Target, a UBP-type domain-containing protein from Percomorphaceae: LVDPLSWCPHLDAVKPVPPSGIDVFLPCQDCGSDAENWICLTCYQVFCGRYVNEHMVTHGAVSEHPLVLSFSDLSVWCYLNLLPLSILQVL

Starting antibody Fv, heavy and light chains: VH: EVQLVQSGAEVKKPGESLKISCKGSGYTFTSYFIGWVRQMPGKGLEWMGIILPLVGSIRYSPSFQGQVTISADKSISTAYLQWSSLKASDTAMYYCARVNGRRSDFDFWGQGTLVTVSS VL: DIVMTQSPDSLAVSLGERATINCKSSQSIFSYEYGKDLLAWYQQKPGQPPKLLIYWASTRASGVPDRFSGSGSGTDFTLTISSLQAEDVAVYYCQQGRSKRYTFGQGTKVEIK

In silico complex, binder last:
Amino acid sequence: LVDPLSWCPHLDAVKPVPPSGIDVFLPCQDCGSDAENWICLTCYQVFCGRYVNEHMVTHGAVSEHPLVLSFSDLSVWCYLNLLPLSILQVL
Amino acid sequence: EVQLVQSGAEVKKPGESLKISCKGSGYTFTSYFIGWVRQMPGKGLEWMGIILPLVGSIRYSPSFQGQVTISADKSISTAYLQWSSLKASDTAMYYCARVNGRRSDFDFWGQGTLVTVSS
Amino acid sequence: DIVMTQSPDSLAVSLGERATINCKSSQSIFSYEYGKDLLAWYQQKPGQPPKLLIYWASTRASGVPDRFSGSGSGTDFTLTISSLQAEDVAVYYCQQGRSKRYTFGQGTKVEIK
Repeated sequence: LVDPLSWCPHLDAVKPVPPSGIDVFLPCQDCGSDAENWICLTCYQVFCGRYVNEHMVTHGAVSEHPLVLSFSDLSVWCYLNLLPLSILQVL
Repeated sequence: EVQLVQSGAEVKKPGESLKISCKGSGYTFTSYFIGWVRQMPGKGLEWMGIILPLVGSIRYSPSFQGQVTISADKSISTAYLQWSSLKASDTAMYYCARVNGRRSDFDFWGQGTLVTVSS
Repeated sequence: DIVMTQSPDSLAVSLGERATINCKSSQSIFSYEYGKDLLAWYQQKPGQPPKLLIYWASTRASGVPDRFSGSGSGTDFTLTISSLQAEDVAVYYCQQGRSKRYTFGQGTKVEIK
């Protein structure tokens, strides 16, 4: 259990889940890794984490999309505030 | 207190359908994966698949892909395992278990559902 | 698939003596994200569901007695019961969970000699 941060000023950047839904088993679209992936909550692209090939960090820097969801443990992270959020606050 | 309560034992004939259930309580059901594990009589544990009820994502073990259907109804905090046509070889104990994402373990288990398929 | 192989298949140990169970994975199960091997140990007593004992190779789950310990890294892992008690008669399983794909070892039956 994690006491959620209840608010992030960037929650506006979260867009509706696409009609195709979220498949938490998708691989990184840049390198194909099936380990330690994240999904961007603005554009719903899937990229690997910083301990694989850092494609989600790169995506965040290029797109400025602030919020990502971990497929590993379902934590939500805001890159602009560097703070975790509750999955229940976002989805 | 985290609990997973499974539906009762089943005695079936080959060719019949079956859907067994696993109801979770004491935690946020939609935010954890639920796994299904088979144990054939006198044998070990076999992972069958997992589901994330929040979004409905399912992964099957290769040995069980196409053999069973895993589903969930998040409005009643329940996961399901079902067969369209049972075989005698489906006779086994079936467990549901909650999956811890960080640890990749099964931290809480249901009591099991014994399925007997007699030819 | 990652194959988990336990040894021995069965083990008879006198009360109060050390029981040692080995588990070998066919490839690395280390997670760089968490800095841990994704290896768990379970105890299953007759007529009961499995119970989690150890996760991350060496971390005891809540409520598990100190006599249970896990060790190892990479592909070679060990469960040790430092002083076997009567209630420890059970089958023990290792399990890996890398990339949300799970496999169990075949089990090790522990009995009182």

The site is mostly loops. The heavy chain covers a hydrophobic patch around target I22, V24, F25 and L74, beside a helix bearing I87 and L88. The light chain faces a more polar area around target E36, Y51, S72 and D73.

Residues are numbered sequentially along each chain, not by an antibody scheme. All structures and binding effects here are computed, not measured. Each mutant is compared with the template, the best design up to that point.

What does heavy V55→F do in CDR-H2?

Prediction: It strengthens binding and becomes the template. Valine reaches only target I22, while phenylalanine also meets V24 and L69, probably covering the hydrophobic patch more fully.

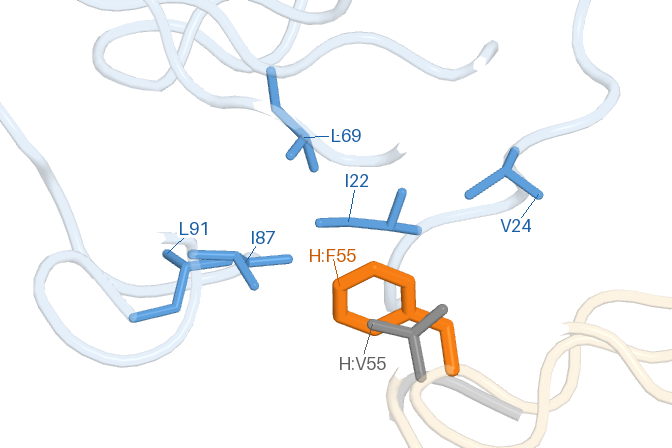
Heavy V55→F near target I22, V24 and L69, with the old side chain gray, the new one orange and the target blue. Dashes in these pictures mark polar contacts in a single prediction; the description keeps to bonds found in a majority of the models.

What about heavy S31→T and L54→Y with light Y32→P and L38→Y?

Prediction: This mutant binds better, and all its replacements carry forward. Heavy T31 meets target L88, and heavy Y54 rests against I87 and L88, where leucine only grazed I87. Light P32 keeps the contact with target Y51, and light Y38 brushes E36. Better coverage of the helix may help, though no replacement is isolated.

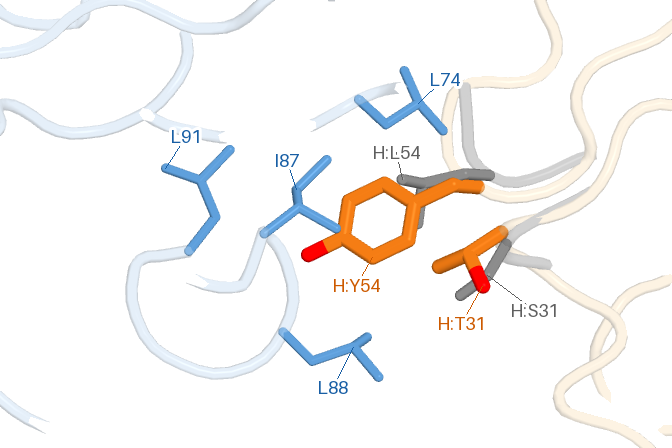
Heavy L54→Y and S31→T near target I87 and L88.

How do heavy F33→R and R59→D fare with light P32→T and E33→D?

Prediction: Binding is much weaker. Heavy R33 hydrogen-bonds to the backbone of target F71 and S72 but gives up the ring's contacts with V24 and F25. Heavy D59 loses a bond to the F25 backbone. Light T32 adds one to the target Y51 backbone, while the shorter light D33 loses Y51 and S72. The new bonds apparently cannot offset the losses.

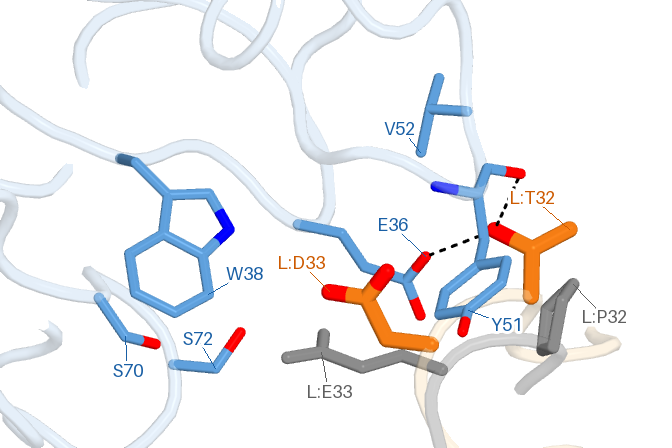
Light E33→D and P32→T near target E36, Y51 and S72.

What happens with heavy S57→D and light S31→Y?

Prediction: The pair is strongly deleterious. Heavy S57 hydrogen-bonds to the backbone of target I22 and V24. Aspartate keeps only the V24 bond and sits near target D23, which probably repels it. Light Y31 trades a hydrogen bond to target E36 for one to S72.

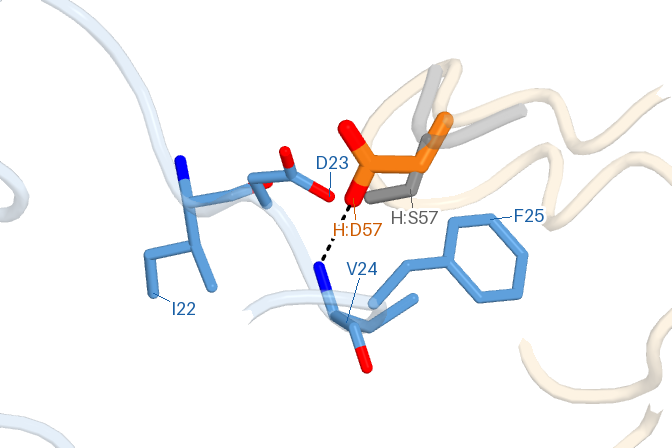
Heavy S57→D beside target I22, D23, V24 and F25.

And heavy T28→Q, I58→V and R59→K with light S31→L?

Prediction: The mutant binds worse. Heavy Q28 settles against target L88, and heavy 58 stays peripheral. However, heavy K59 drops arginine's bond to the target F25 backbone, and light L31 cannot hydrogen-bond to E36. Either loss could matter.

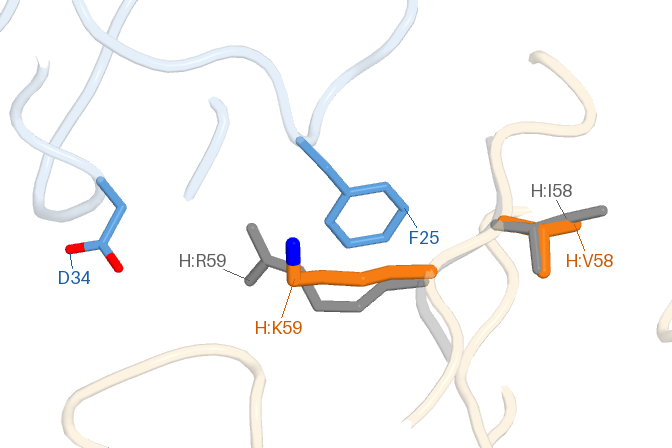
Heavy R59→K and I58→V near target F25 and D34.

What comes of heavy F33→Y with light S99→A?

Prediction: The pair is beneficial and enters the template. Tyrosine keeps the ring against target V24 and F25, and its hydroxyl allows a bond to the F71 backbone. Light A99 touches target A35 as well as D34. Nearby, light R98 gains a salt bridge with target D34 and light Y38 a hydrogen bond to E36. Either replacement could be responsible.

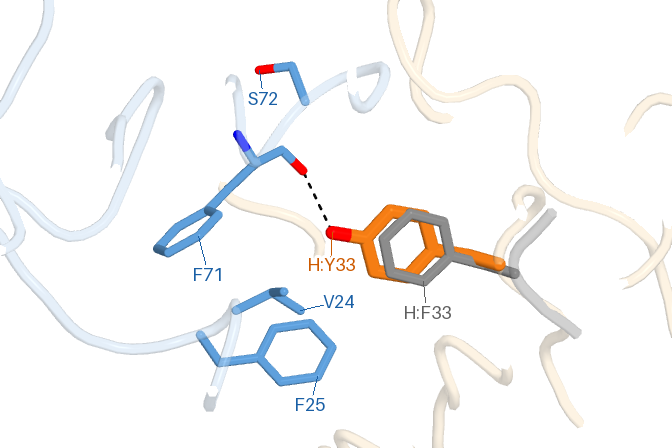
Heavy F33→Y among target V24, F25, F71 and S72.

How does the template respond to heavy Y33→F, F55→T and I58→T plus light P32→F?

Prediction: It binds worse. Heavy F33 picks up target L74 but loses the F71 bond. Heavy T55 retains only target I22, leaving V24, L69 and I87, a likely cost. Heavy 58 and light 32 keep the same partners.

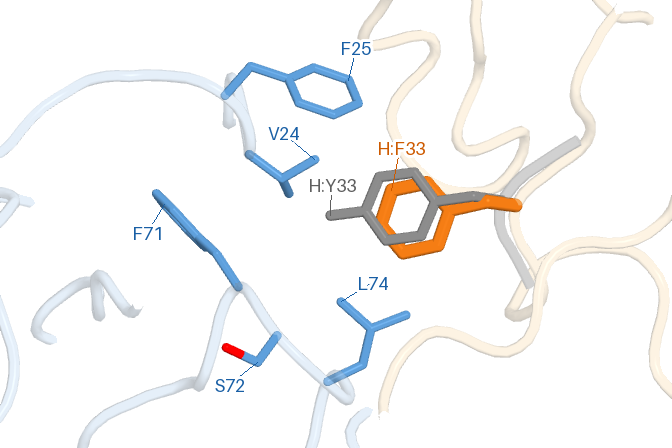
Heavy Y33→F near target V24, F25, F71 and L74.

What of heavy I50→L and G101→Y with light P32→R and Y38→M?

Prediction: Together they weaken binding greatly. Heavy L50 still meets target F25, heavy Y101 presses on D73, and light R32 bonds to the Y51 backbone. But light M38 has no stable target contact, and light S31, E33 and position 38 all lose hydrogen bonds to target E36. That disruption may explain the drop.

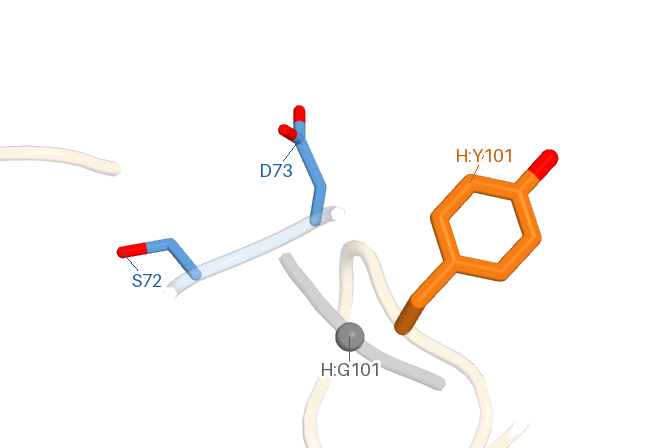
Heavy G101→Y beside target S72 and D73.

What if heavy T31→N, Y33→F, Y54→L and F55→T come together?

Prediction: The combination is deleterious. N31 only skims target L74 and L88, F33 lacks the F71 bond, L54 shifts from I87 to L91, and T55 again reaches only I22. Thinner hydrophobic coverage is a plausible cause.

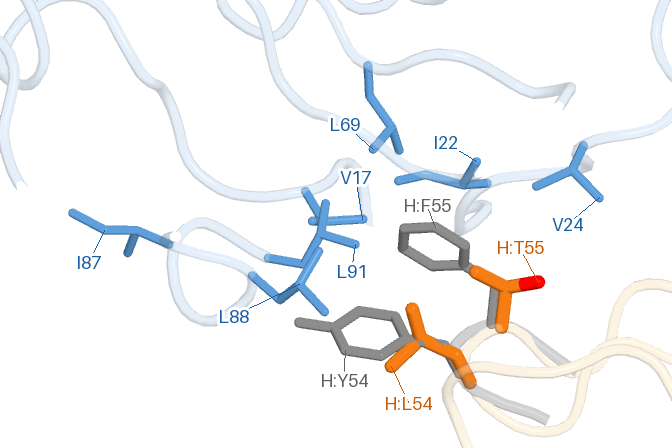
Heavy F55→T and Y54→L near target I22, L69, I87 and L91.

What does light A99→F do alone in CDR-L3?

Prediction: It weakens binding. The ring touches the same target D34 and A35 as alanine, but light R98 loses its salt bridge with D34. Extra bulk may disturb that neighbouring pair.

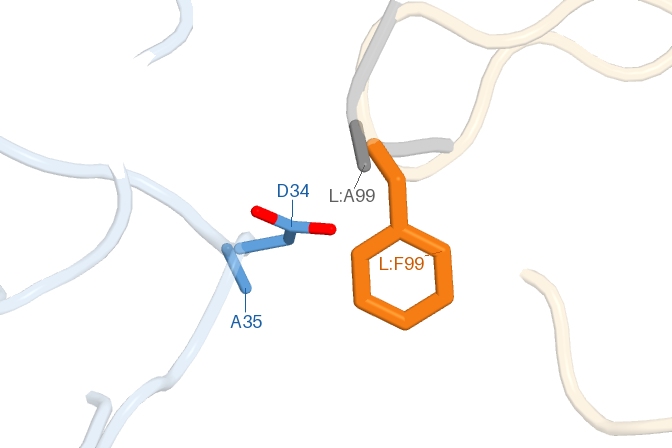
Light A99→F beside target D34 and A35.

How about light E33→S in CDR-L1?

Prediction: The replacement is neutral, and the template stays. Serine removes a negative charge near target E36 and adds a hydrogen bond to it, but gives up glutamate's packing against E36 and Y51. These effects may cancel.

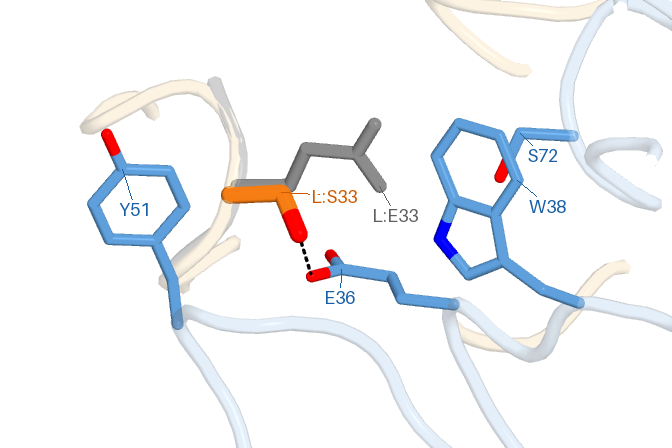
Light E33→S near target E36, Y51 and S72.

What follows from heavy S57→K with light Y34→L?

Prediction: This mutant binds worse. Lysine might seem suited to target D23, yet it forms no salt bridge and loses serine's bonds to the I22 and V24 backbone. Light 34, already marginal, loses lasting contact with the target.

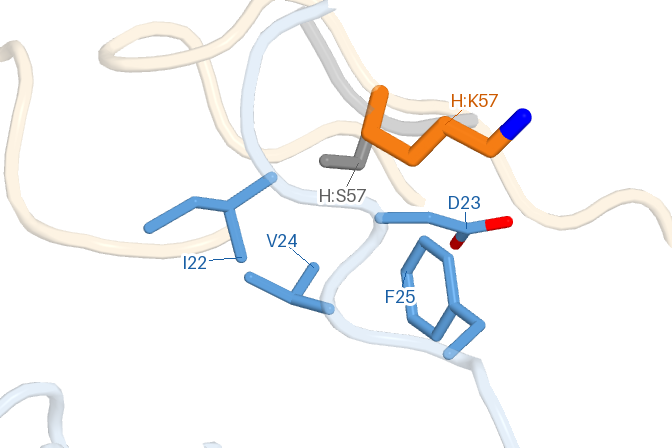
Heavy S57→K beside target I22, D23, V24 and F25.

How do heavy Y33→F, Y54→W, F55→M and S57→T combine?

Prediction: They weaken binding. W54 spreads across target I22, L69, I87 and L91, but M55 touches only V17 and I22. F33 loses the backbone bond to target F71, and T57 the one to V24. Tryptophan's wider reach apparently does not compensate.

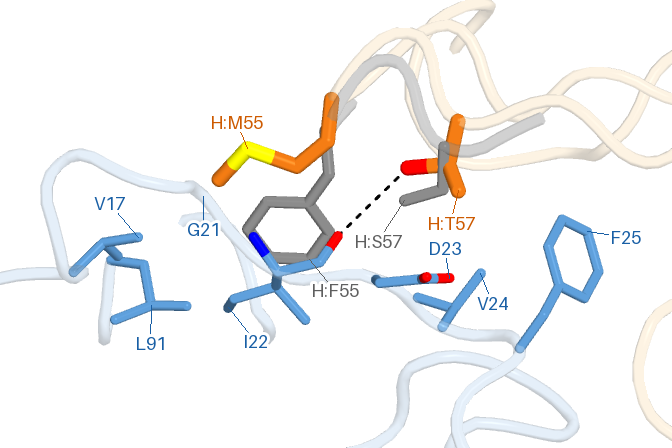
Heavy S57→T and F55→M near target V17, I22, V24 and F25.

Does heavy Y54→F alone change anything?

Prediction: Binding is about the same, so tyrosine stays. Phenylalanine keeps target I87 and adds L91, suggesting that the hydroxyl contributes little here.

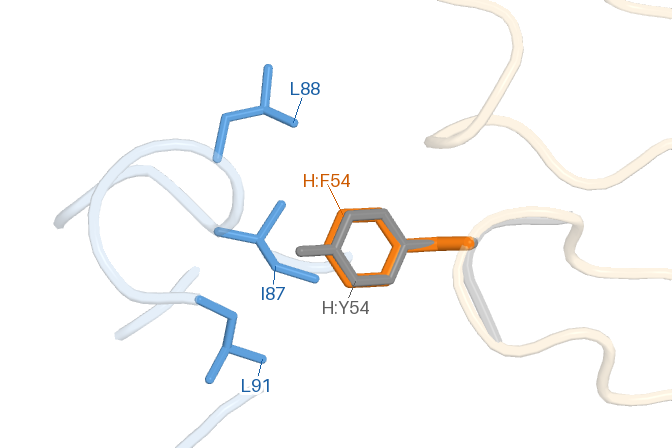
Heavy Y54→F near target I87, L88 and L91.

And heavy I58→T by itself?

Prediction: It is neutral and is not kept. Both side chains merely brush target F25, which probably explains the tolerance.

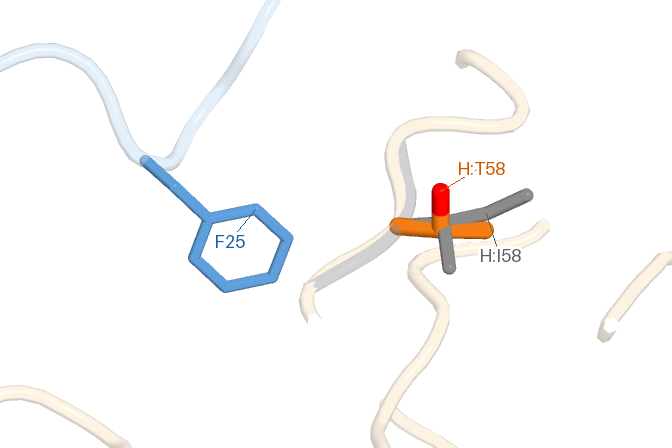
Heavy I58→T near target F25.

What is the effect of light P32→H with A99→V?

Prediction: The pair is deleterious. Both positions keep their target partners, but light R98 loses its bridge to target D34 and light Y38 its bond to E36. As with phenylalanine, a larger residue at light 99 may be the problem, though histidine could contribute.

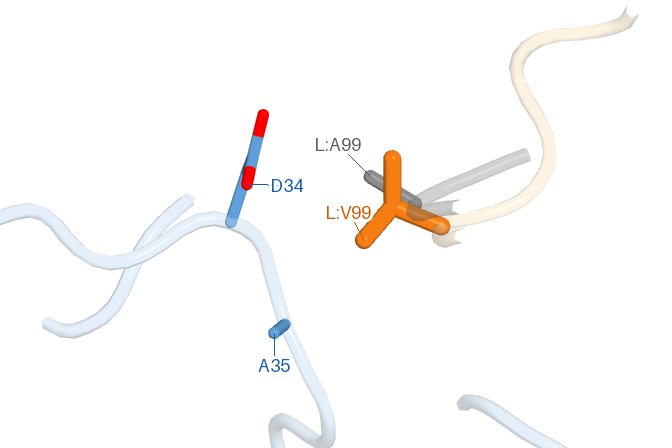
Light A99→V beside target D34 and A35.

What happens with heavy L52→F and light Y34→P?

Prediction: The mutant binds far worse. Heavy F52 adds target I87 to its V24 and L74 contacts, while light P34 makes no steady contact. Light Y38 loses its bond to target E36, and light R98 its bridge to D34, although heavy R59 gains one. Proline may distort CDR-L1, or phenylalanine may crowd the interface.

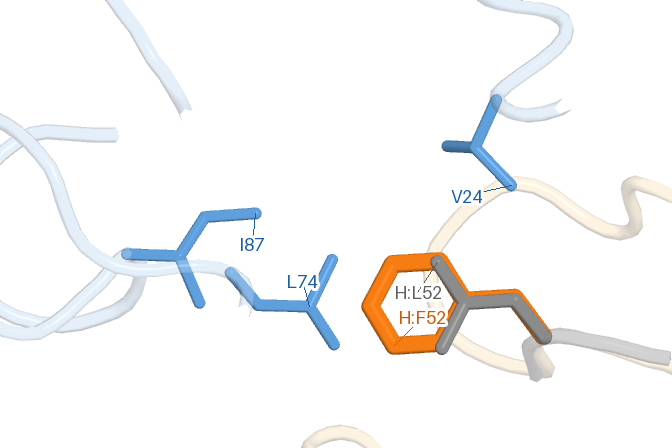
Heavy L52→F among target V24, L74 and I87.

The best design carries heavy S31→T, F33→Y, L54→Y and V55→F with light Y32→P, L38→Y and S99→A. It is predicted to bind far better than the starting antibody, with a confidently modelled interface.

Final sequence: VH: EVQLVQSGAEVKKPGESLKISCKGSGYTFTTYYIGWVRQMPGKGLEWMGIILPYFGSIRYSPSFQGQVTISADKSISTAYLQWSSLKASDTAMYYCARVNGRRSDFDFWGQGTLVTVSS VL: DIVMTQSPDSLAVSLGERATINCKSSQSIFSPEYGKDYLAWYQQKPGQPPKLLIYWASTRASGVPDRFSGSGSGTDFTLTISSLQAEDVAVYYCQQGRAKRYTFGQGTKVEIK

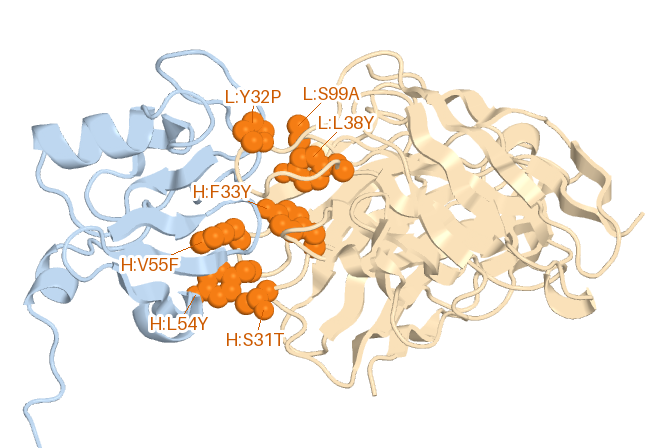
The final complex, with the target pale blue, the binder pale orange and side chains that differ from the start as orange spheres.

For this target, the predictions favor aromatic coverage of the hydrophobic patch, edged with backbone hydrogen bonds. The clearest gain is phenylalanine at heavy 55, against target I22, V24, L69 and I87. Tyrosine or phenylalanine suits heavy 54, while heavy I50 and L52 cover target F25, V24 and L74. Heavy Y33, S57 and R59 combine packing with bonds to the target backbone, and every mutant that replaces them in the final design or alters S57 or R59 earlier is predicted to bind worse, though always alongside other changes.

On the polar side, the favored design offers hydrogen-bond donors to target E36 from light S31 and Y38, and one to the S72 backbone from light K100. Arginines meet the aspartates: light R98 and R101 at target D34, and heavy R102 at D73. Heavy 58 tolerates threonine, and light 33 serine. The predictions argue against bulk at light 99 and, less directly, against charge at heavy 57, a small residue at heavy 55, and changes that break the bonds to target D34 and E36.